# Reading an antibody interface on V-type ATPase subunit F

The starting design is an antibody Fv that lies across a helix, a strand and the neighboring loops of the probable V-type proton ATPase subunit F from Caenorhabditis elegans. All structures and changes in binding described here are computed, not measured.

Target: MASAAKGKILAVIGDEDTVVGFLLGGVGELNKARKPNYLIVDKQTTVQEIEEAFNGFCARDDIAIILINQHIAEMIRYAVDNHTQSIPAVLEIPSKEAPYDPSKDSILNRARGLFNPEDFR

Starting design: VH: QVQLQESGPGLVKPSQTLSLTCSFSGFSFTVSNQAVGWIRQPSGKGLEWLAYIQYKRDPDYNPSLKSRLTISKDTSKNQVSLKITSVTAADTAVYFCARDSFAGIQYWGQGTLVTVSS VL: DIQMTQSTSSLSASVGDRVTITCRASQRIGNALAWYQQKPGKAVKLLIYYASNLWSGVPSRFSGSGSGTDYTLTISSLQQEDFATYFCQQSDENPLTFGQGTKLEIK

In silico complex, binder last:
Amino acid sequence: MASAAKGKILAVIGDEDTVVGFLLGGVGELNKARKPNYLIVDKQTTVQEIEEAFNGFCARDDIAIILINQHIAEMIRYAVDNHTQSIPAVLEIPSKEAPYDPSKDSILNRARGLFNPEDFR
Amino acid sequence: QVQLQESGPGLVKPSQTLSLTCSFSGFSFTVSNQAVGWIRQPSGKGLEWLAYIQYKRDPDYNPSLKSRLTISKDTSKNQVSLKITSVTAADTAVYFCARDSFAGIQYWGQGTLVTVSS
Amino acid sequence: DIQMTQSTSSLSASVGDRVTITCRASQRIGNALAWYQQKPGKAVKLLIYYASNLWSGVPSRFSGSGSGTDYTLTISSLQQEDFATYFCQQSDENPLTFGQGTKLEIK
């Protein structure tokens, strides 16, 4: 990892298969206040809880990347879209049940907006 | 709407065990990473975090009090309980139940006063 | 343990004043700092999380700033309902610790 990212970790918001897969790969940890870097989303998880986790991960200064299943990102699309800072980066990922759709990705849509014709006048 | 309400004995004699119960509603305490915990405020003093418990992890305790504290949960009743053994006058305080999450301690109960006196 | 110090225990101010409350951590806490409002007989309310993020439903006259060890809560135009006690709290490492509080009183 680059020197500017030293001491930073990932966060994961996703279904159980996604999160467990990343935990088995050694991604999951608790910070010094025993707050996790992941949220497992299931049928009982509310949109408010997902949004709270996303906003909390965005506010932490030790998280460089948030990995989120795209179908879960859709549930909180306005919060993802409102996150315009480059760090943490938000990476939308597929799940077994909801294949990735690049047309819905907020990062890709924002990149398309960087070439506004007004900017080249 | 998230709500938390404390229930406690009011008065406890020294050396006895203080038992507190928090009843809550308006959120899931299952796979959620939300924590329910206890914070106390002795008269004229600041707030002191005691413990919190999450769905599938070991409880976290304030190390200075860990040997006397036990936090437990009953998810079927939406309740979290705290026991403090061998109480002294120093344990006299208002005890708050609170929900901690990724964005701070968002919801607090009204608090319940516990006095330790003979 | 990380000590949180609010050097001022009491402030007097008038409605409309700009008020600043400070909080110092005994070590760097990575902006893991929250501000709370406490009124007698009412539940404690979260105002600010992670130093500068306004909690949902909190009036925009409240703002937070700071980094490292030094943090500030600002009320830009004090209202009658803002007279209360304000606590900072760090969540960088356990045990979670609070400042002693600053009581904001009517002048």

Residues are numbered sequentially along each chain, not by an antibody scheme. Heavy-chain Phe102 rests against the target's Pro36, Ala53 and Phe57. Around it, heavy-chain Asp60 and Asp100 and light-chain Asp92 pair with Arg34, Lys35 and Lys32, respectively, in a basic target loop. Heavy-chain Arg99 meets Glu52 on the target helix.

## CDR-H3 and its surroundings

What does heavy-chain S101F do in CDR-H3? It brings a large predicted gain. Serine only grazes the target's Lys35 and Glu52, whereas phenylalanine lies against Leu39, Glu49 and Glu52. The ring probably fills spare room, covering the leucine and the carbon stems of the glutamates. This becomes the best design so far.

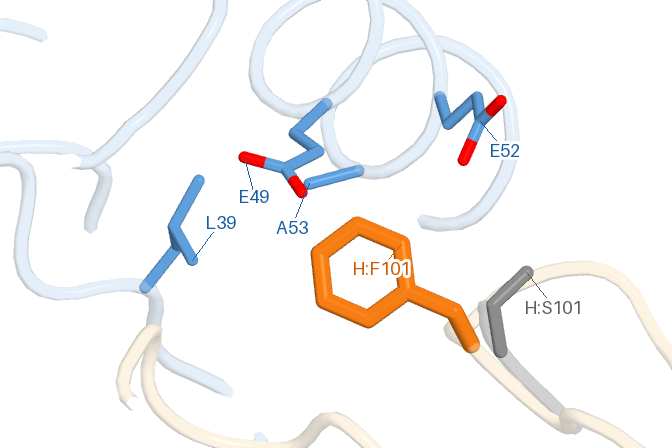
Heavy-chain S101F, with the old side chain in gray, the new one in orange, and target Leu39, Glu49, Glu52 and Ala53 in blue. The close-ups each come from a single predicted structure, whose polar contacts are dashed; the text goes by what most predictions agree on, which may be fewer bonds.

How about heavy-chain D60Y + F101H with light-chain Y50I? Predicted affinity falls sharply, and the set is dropped. Beforehand, heavy-chain Asp60 pairs with target Arg34, Phe101 covers the helix, and light-chain Tyr50 leans on target Ala59 and Arg60. The variant cannot be placed reliably, so its contacts are unknown, and no single substitution can be blamed.

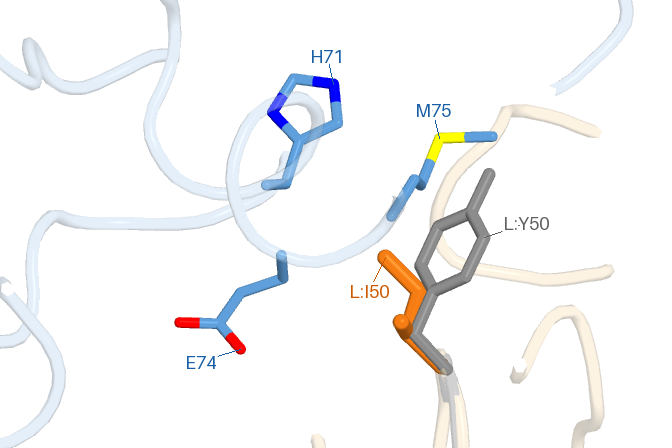
Light-chain Y50I, with the old binder laid onto the new pose, near target His71, Glu74 and Met75.

Does a longer acid matter, as in heavy-chain D100E? Predicted affinity holds level, and Asp100 stays. The pose shifts and the salt bridge moves from target Lys35 to Arg34, plausibly an even trade.

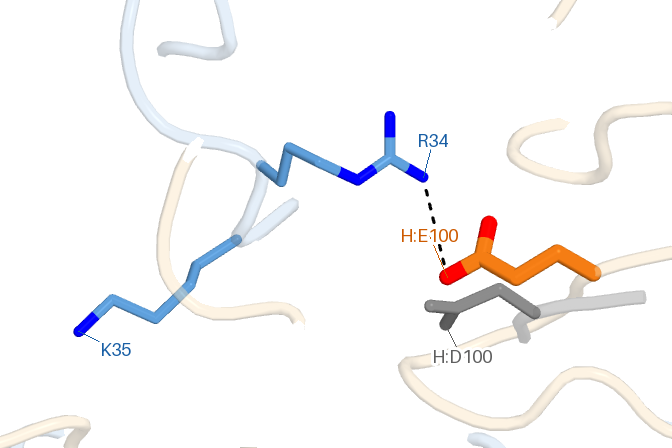
Heavy-chain D100E beside target Arg34 and Lys35.

## Along the basic loop and the helix

What comes of heavy-chain T30N + R57V, in CDR-H1 and CDR-H2? The pair performs about the same in silico and is not kept. Asn30 turns a faint contact with target Gln44 into a hydrogen bond. Val57 gives up arginine's contact with target Leu30 and its bond to the Arg34 backbone, but also removes a positive charge beside Arg34. These effects may cancel.

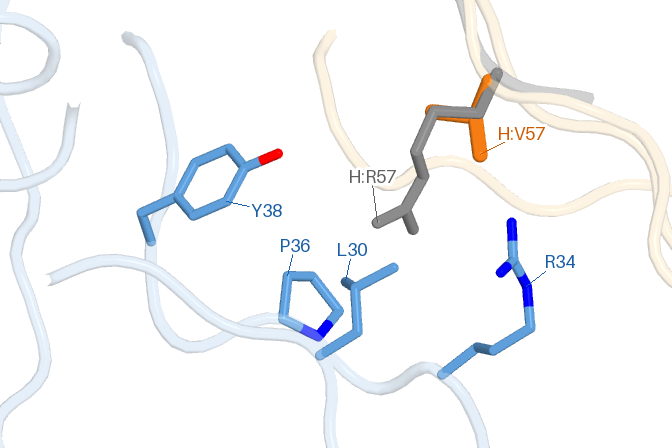
Heavy-chain R57V with target Leu30, Arg34, Pro36 and Tyr38.

And light-chain N94L, in CDR-L3? The model sees little difference, so this step leaves Asn94 in place. Leucine keeps the backbone hydrogen bond to target Lys32 and the contact with Ala33, and also reaches Arg34. Elsewhere, heavy-chain Phe101 slips off target Leu39.

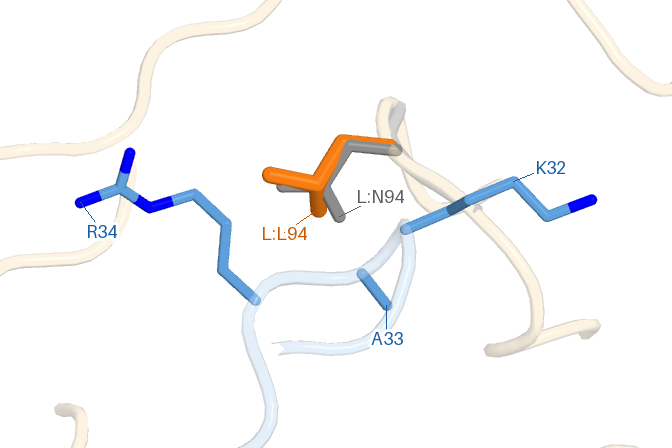
Light-chain N94L alongside target Lys32, Ala33 and Arg34.

How does heavy-chain F102Y + light-chain E93S fare? It is about as likely to bind, by the model, and is set aside. Tyr102 retains the ring's contacts with target Leu39, Ala53 and Phe57, adds Pro36 and Tyr38, and hydrogen-bonds to the Tyr38 backbone. The short Ser93, however, loses glutamate's contact with target Lys32. One substitution could be masking the other.

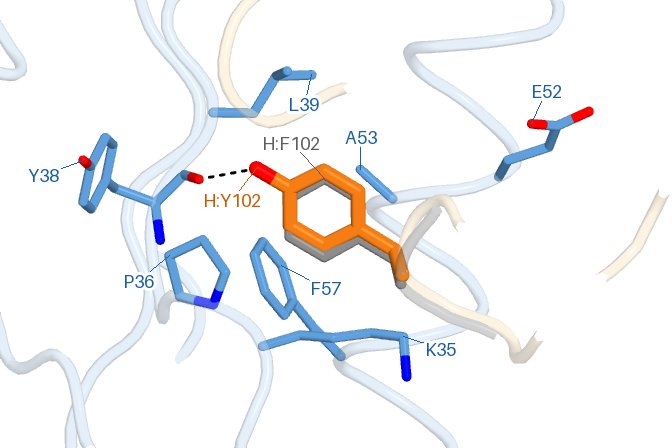
Heavy-chain F102Y among target residues including Pro36, Tyr38, Leu39, Ala53 and Phe57.

What happens with heavy-chain Q106K + light-chain E93D? Predicted affinity hardly moves, and neither is carried forward. In CDR-H3, Lys106 forms a salt bridge with target Glu52, which glutamine only skims, while Asp93 falls short of target Lys32. The pose also shifts, making the new bridge's worth hard to judge.

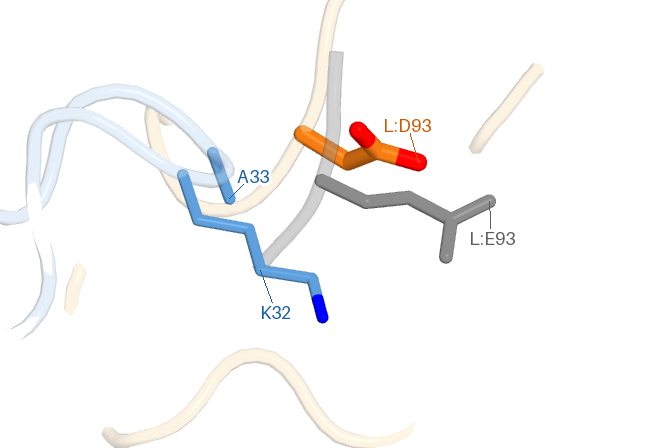
Light-chain E93D near target Lys32 and Ala33.

## The light-chain loops

Does light-chain G30S, in CDR-L1, make a difference? It is neutral in silico and is not adopted at this step. Glycine and serine both sit at the fringe of target Asp61, so the added hydroxyl seems to have little to do.

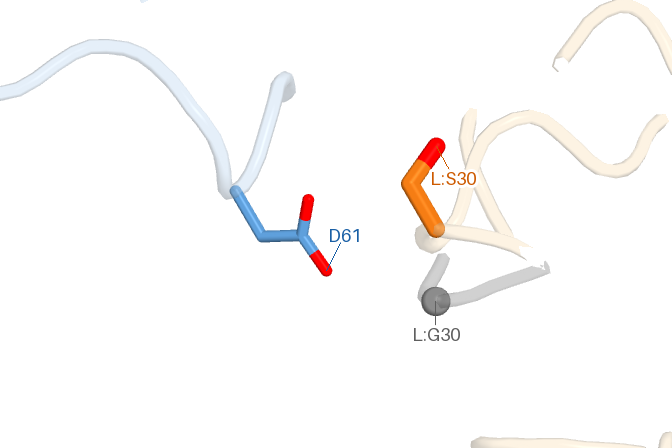
Light-chain G30S next to target Asp61.

What follows from light-chain W55G + D92A? The result is a predicted loss, and both are discarded. In CDR-L2, Trp55 rests on target Glu52, while glycine makes no lasting contact. Asp92 only brushes the basic loop in the best design so far, as does alanine afterward. Lost attraction to target Lys32, or a gap left by the tryptophan, might be responsible, but the contacts do not settle it.

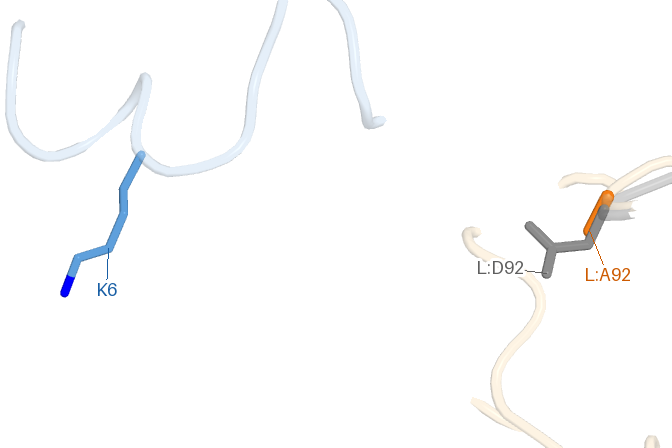
Light-chain D92A with target Lys6.

## CDR-H1 and the far end of CDR-H3

Where does heavy-chain N33G + A103L lead, together with light-chain G30S? Predicted affinity rises slightly, and all three enter the best design so far. Gly33 surrenders asparagine's bond to the target Tyr38 backbone and most of its contact with Pro36. Leu103 settles against target Glu52 and Asn55, where alanine scarcely reached Gly56, and Ser30 remains marginal. Heavy-chain Arg99 also gains a salt bridge to target Glu49, and Gln106 a hydrogen bond to target Glu52. Fuller coverage of the helix is a plausible cause, though no variant isolates the leucine.

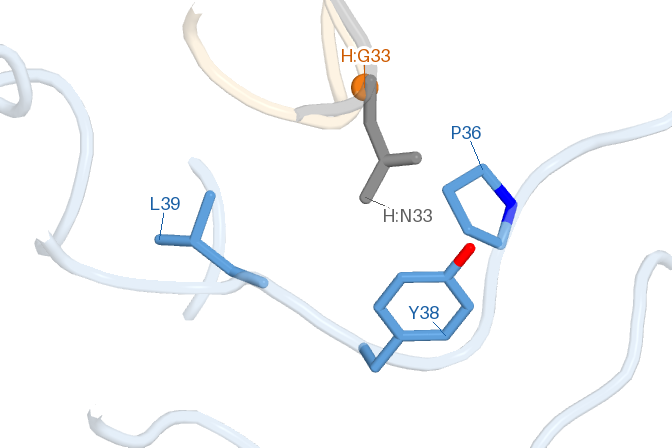
Heavy-chain N33G beside target Pro36, Tyr38 and Leu39.

What about heavy-chain V31L with light-chain S30H + S91H? This variant is far less likely to bind, by the model, and goes no further. Before the change, Val31 nestles against target Gln44, Thr45 and Glu49, while the serines lie at the edge of target Asp61 and of Ala33 and Lys35, respectively. Every replacement is larger, so crowding is possible, but there is no trustworthy pose to confirm it.

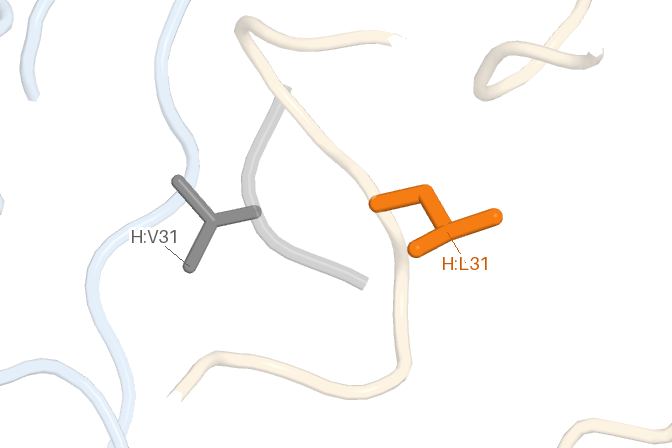
Heavy-chain V31L, with the old binder laid onto the new pose and no target residue near enough to draw.

Does heavy-chain Y107L, at the end of CDR-H3, change anything? The prediction is essentially flat, and Tyr107 remains. Tyrosine makes only glancing contact with target Gln48 and leucine has no steady partner, suggesting that this position contributes little.

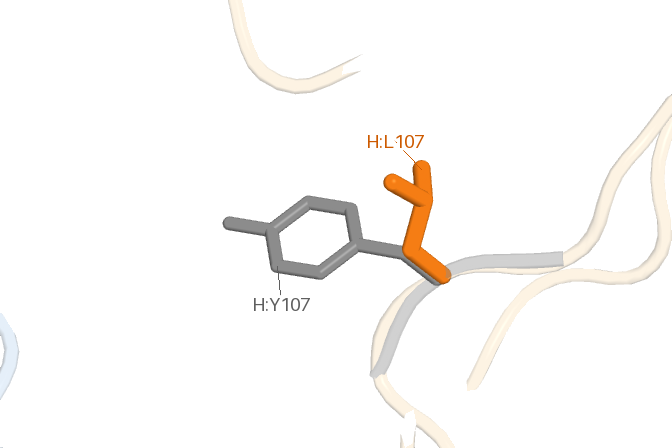
Heavy-chain Y107L, with the old binder overlaid on the new pose and no target residue within drawing range.

How does the neighboring heavy-chain Q106E compare? It slightly underperforms in silico, so Gln106 is retained. Glutamine hydrogen-bonds to target Glu52, whereas the similarly sized glutamate puts a negative charge beside it. Repulsion is the likely cost.

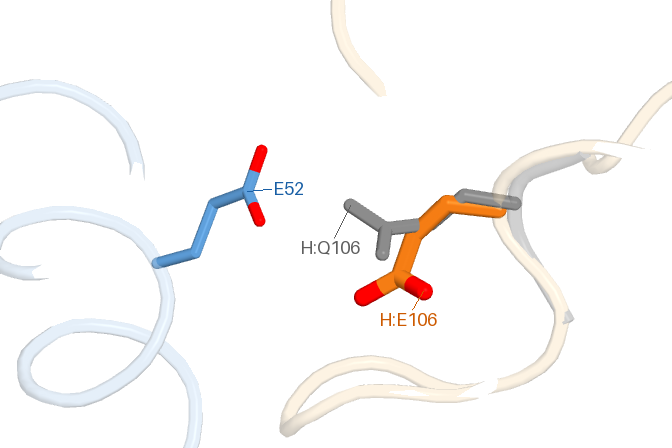
Heavy-chain Q106E facing target Glu52.

## The flanks of the interface

What does light-chain W55Y + N94L give? A slight predicted gain makes it the best design so far. Trp55 has only a faint contact with target Glu52 by now, and Tyr55 has no stable one. Leu94 again preserves the backbone bond to target Lys32 and extends from Ala33 to Arg34. Since N94L alone is neutral in an earlier design, the gain could reflect the tyrosine, the pairing or the changed surroundings.

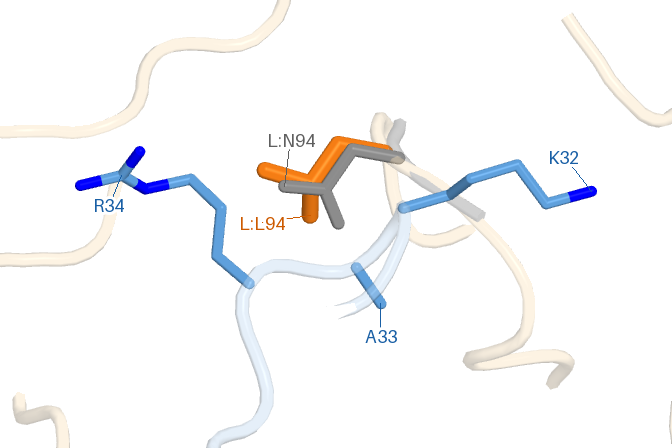
Light-chain N94L against target Lys32, Ala33 and Arg34.

And a polar residue in CDR-H1, with heavy-chain V31S? Predicted affinity is about unchanged, and Val31 stays. Serine exchanges valine's packing against target Gln44, Thr45 and Glu49 for a hydrogen bond to Glu49. Nearby hydrogen bonds appear while heavy-chain Arg99 loses its bridge to that glutamate, apparently balancing out.

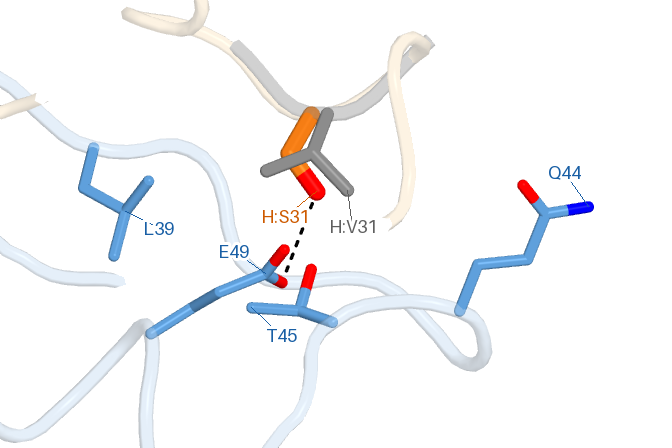
Heavy-chain V31S with target Leu39, Gln44, Thr45 and Glu49.

## The whole interface

The best design overall carries heavy-chain N33G + S101F + A103L and light-chain G30S + W55Y + N94L. It far outperforms the start in silico, and its interface is modelled with confidence.

Final design: VH: QVQLQESGPGLVKPSQTLSLTCSFSGFSFTVSGQAVGWIRQPSGKGLEWLAYIQYKRDPDYNPSLKSRLTISKDTSKNQVSLKITSVTAADTAVYFCARDFFLGIQYWGQGTLVTVSS VL: DIQMTQSTSSLSASVGDRVTITCRASQRISNALAWYQQKPGKAVKLLIYYASNLYSGVPSRFSGSGSGTDYTLTISSLQQEDFATYFCQQSDELPLTFGQGTKLEIK

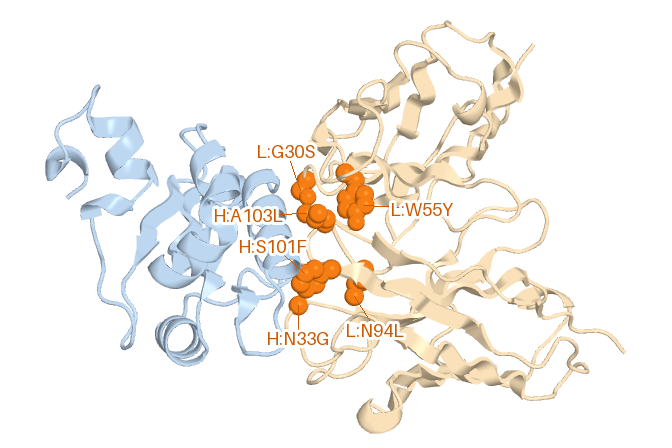
The final complex, with the target in pale blue, the binder in pale orange, and side chains that differ from the start as orange spheres.

The predictions favor a hydrophobic CDR-H3 laid along the target helix. Heavy-chain Phe101 has the clearest support. Beside it belong an aromatic ring at 102, facing target Leu39, Ala53 and Phe57, and, less certainly, leucine at 103.

Around that core, the favored designs complement the target's charges. Heavy-chain Asp60 and Asp100 and light-chain Asp92 and Glu93 meet the basic loop, while heavy-chain Arg99 and Gln106 meet the helix glutamates. Light-chain Tyr49 and Tyr50 cover target Ala59, and light-chain position 94 holds target Lys32 through its backbone with either asparagine or leucine. Heavy-chain position 31 accepts a small side chain, valine or serine.

The predictions argue against an acid at heavy-chain 106, next to target Glu52. On the evidence of combined substitutions only, they also discourage stripping acidic and aromatic side chains together, or enlarging heavy-chain 31 and light-chain 30 and 91 at once.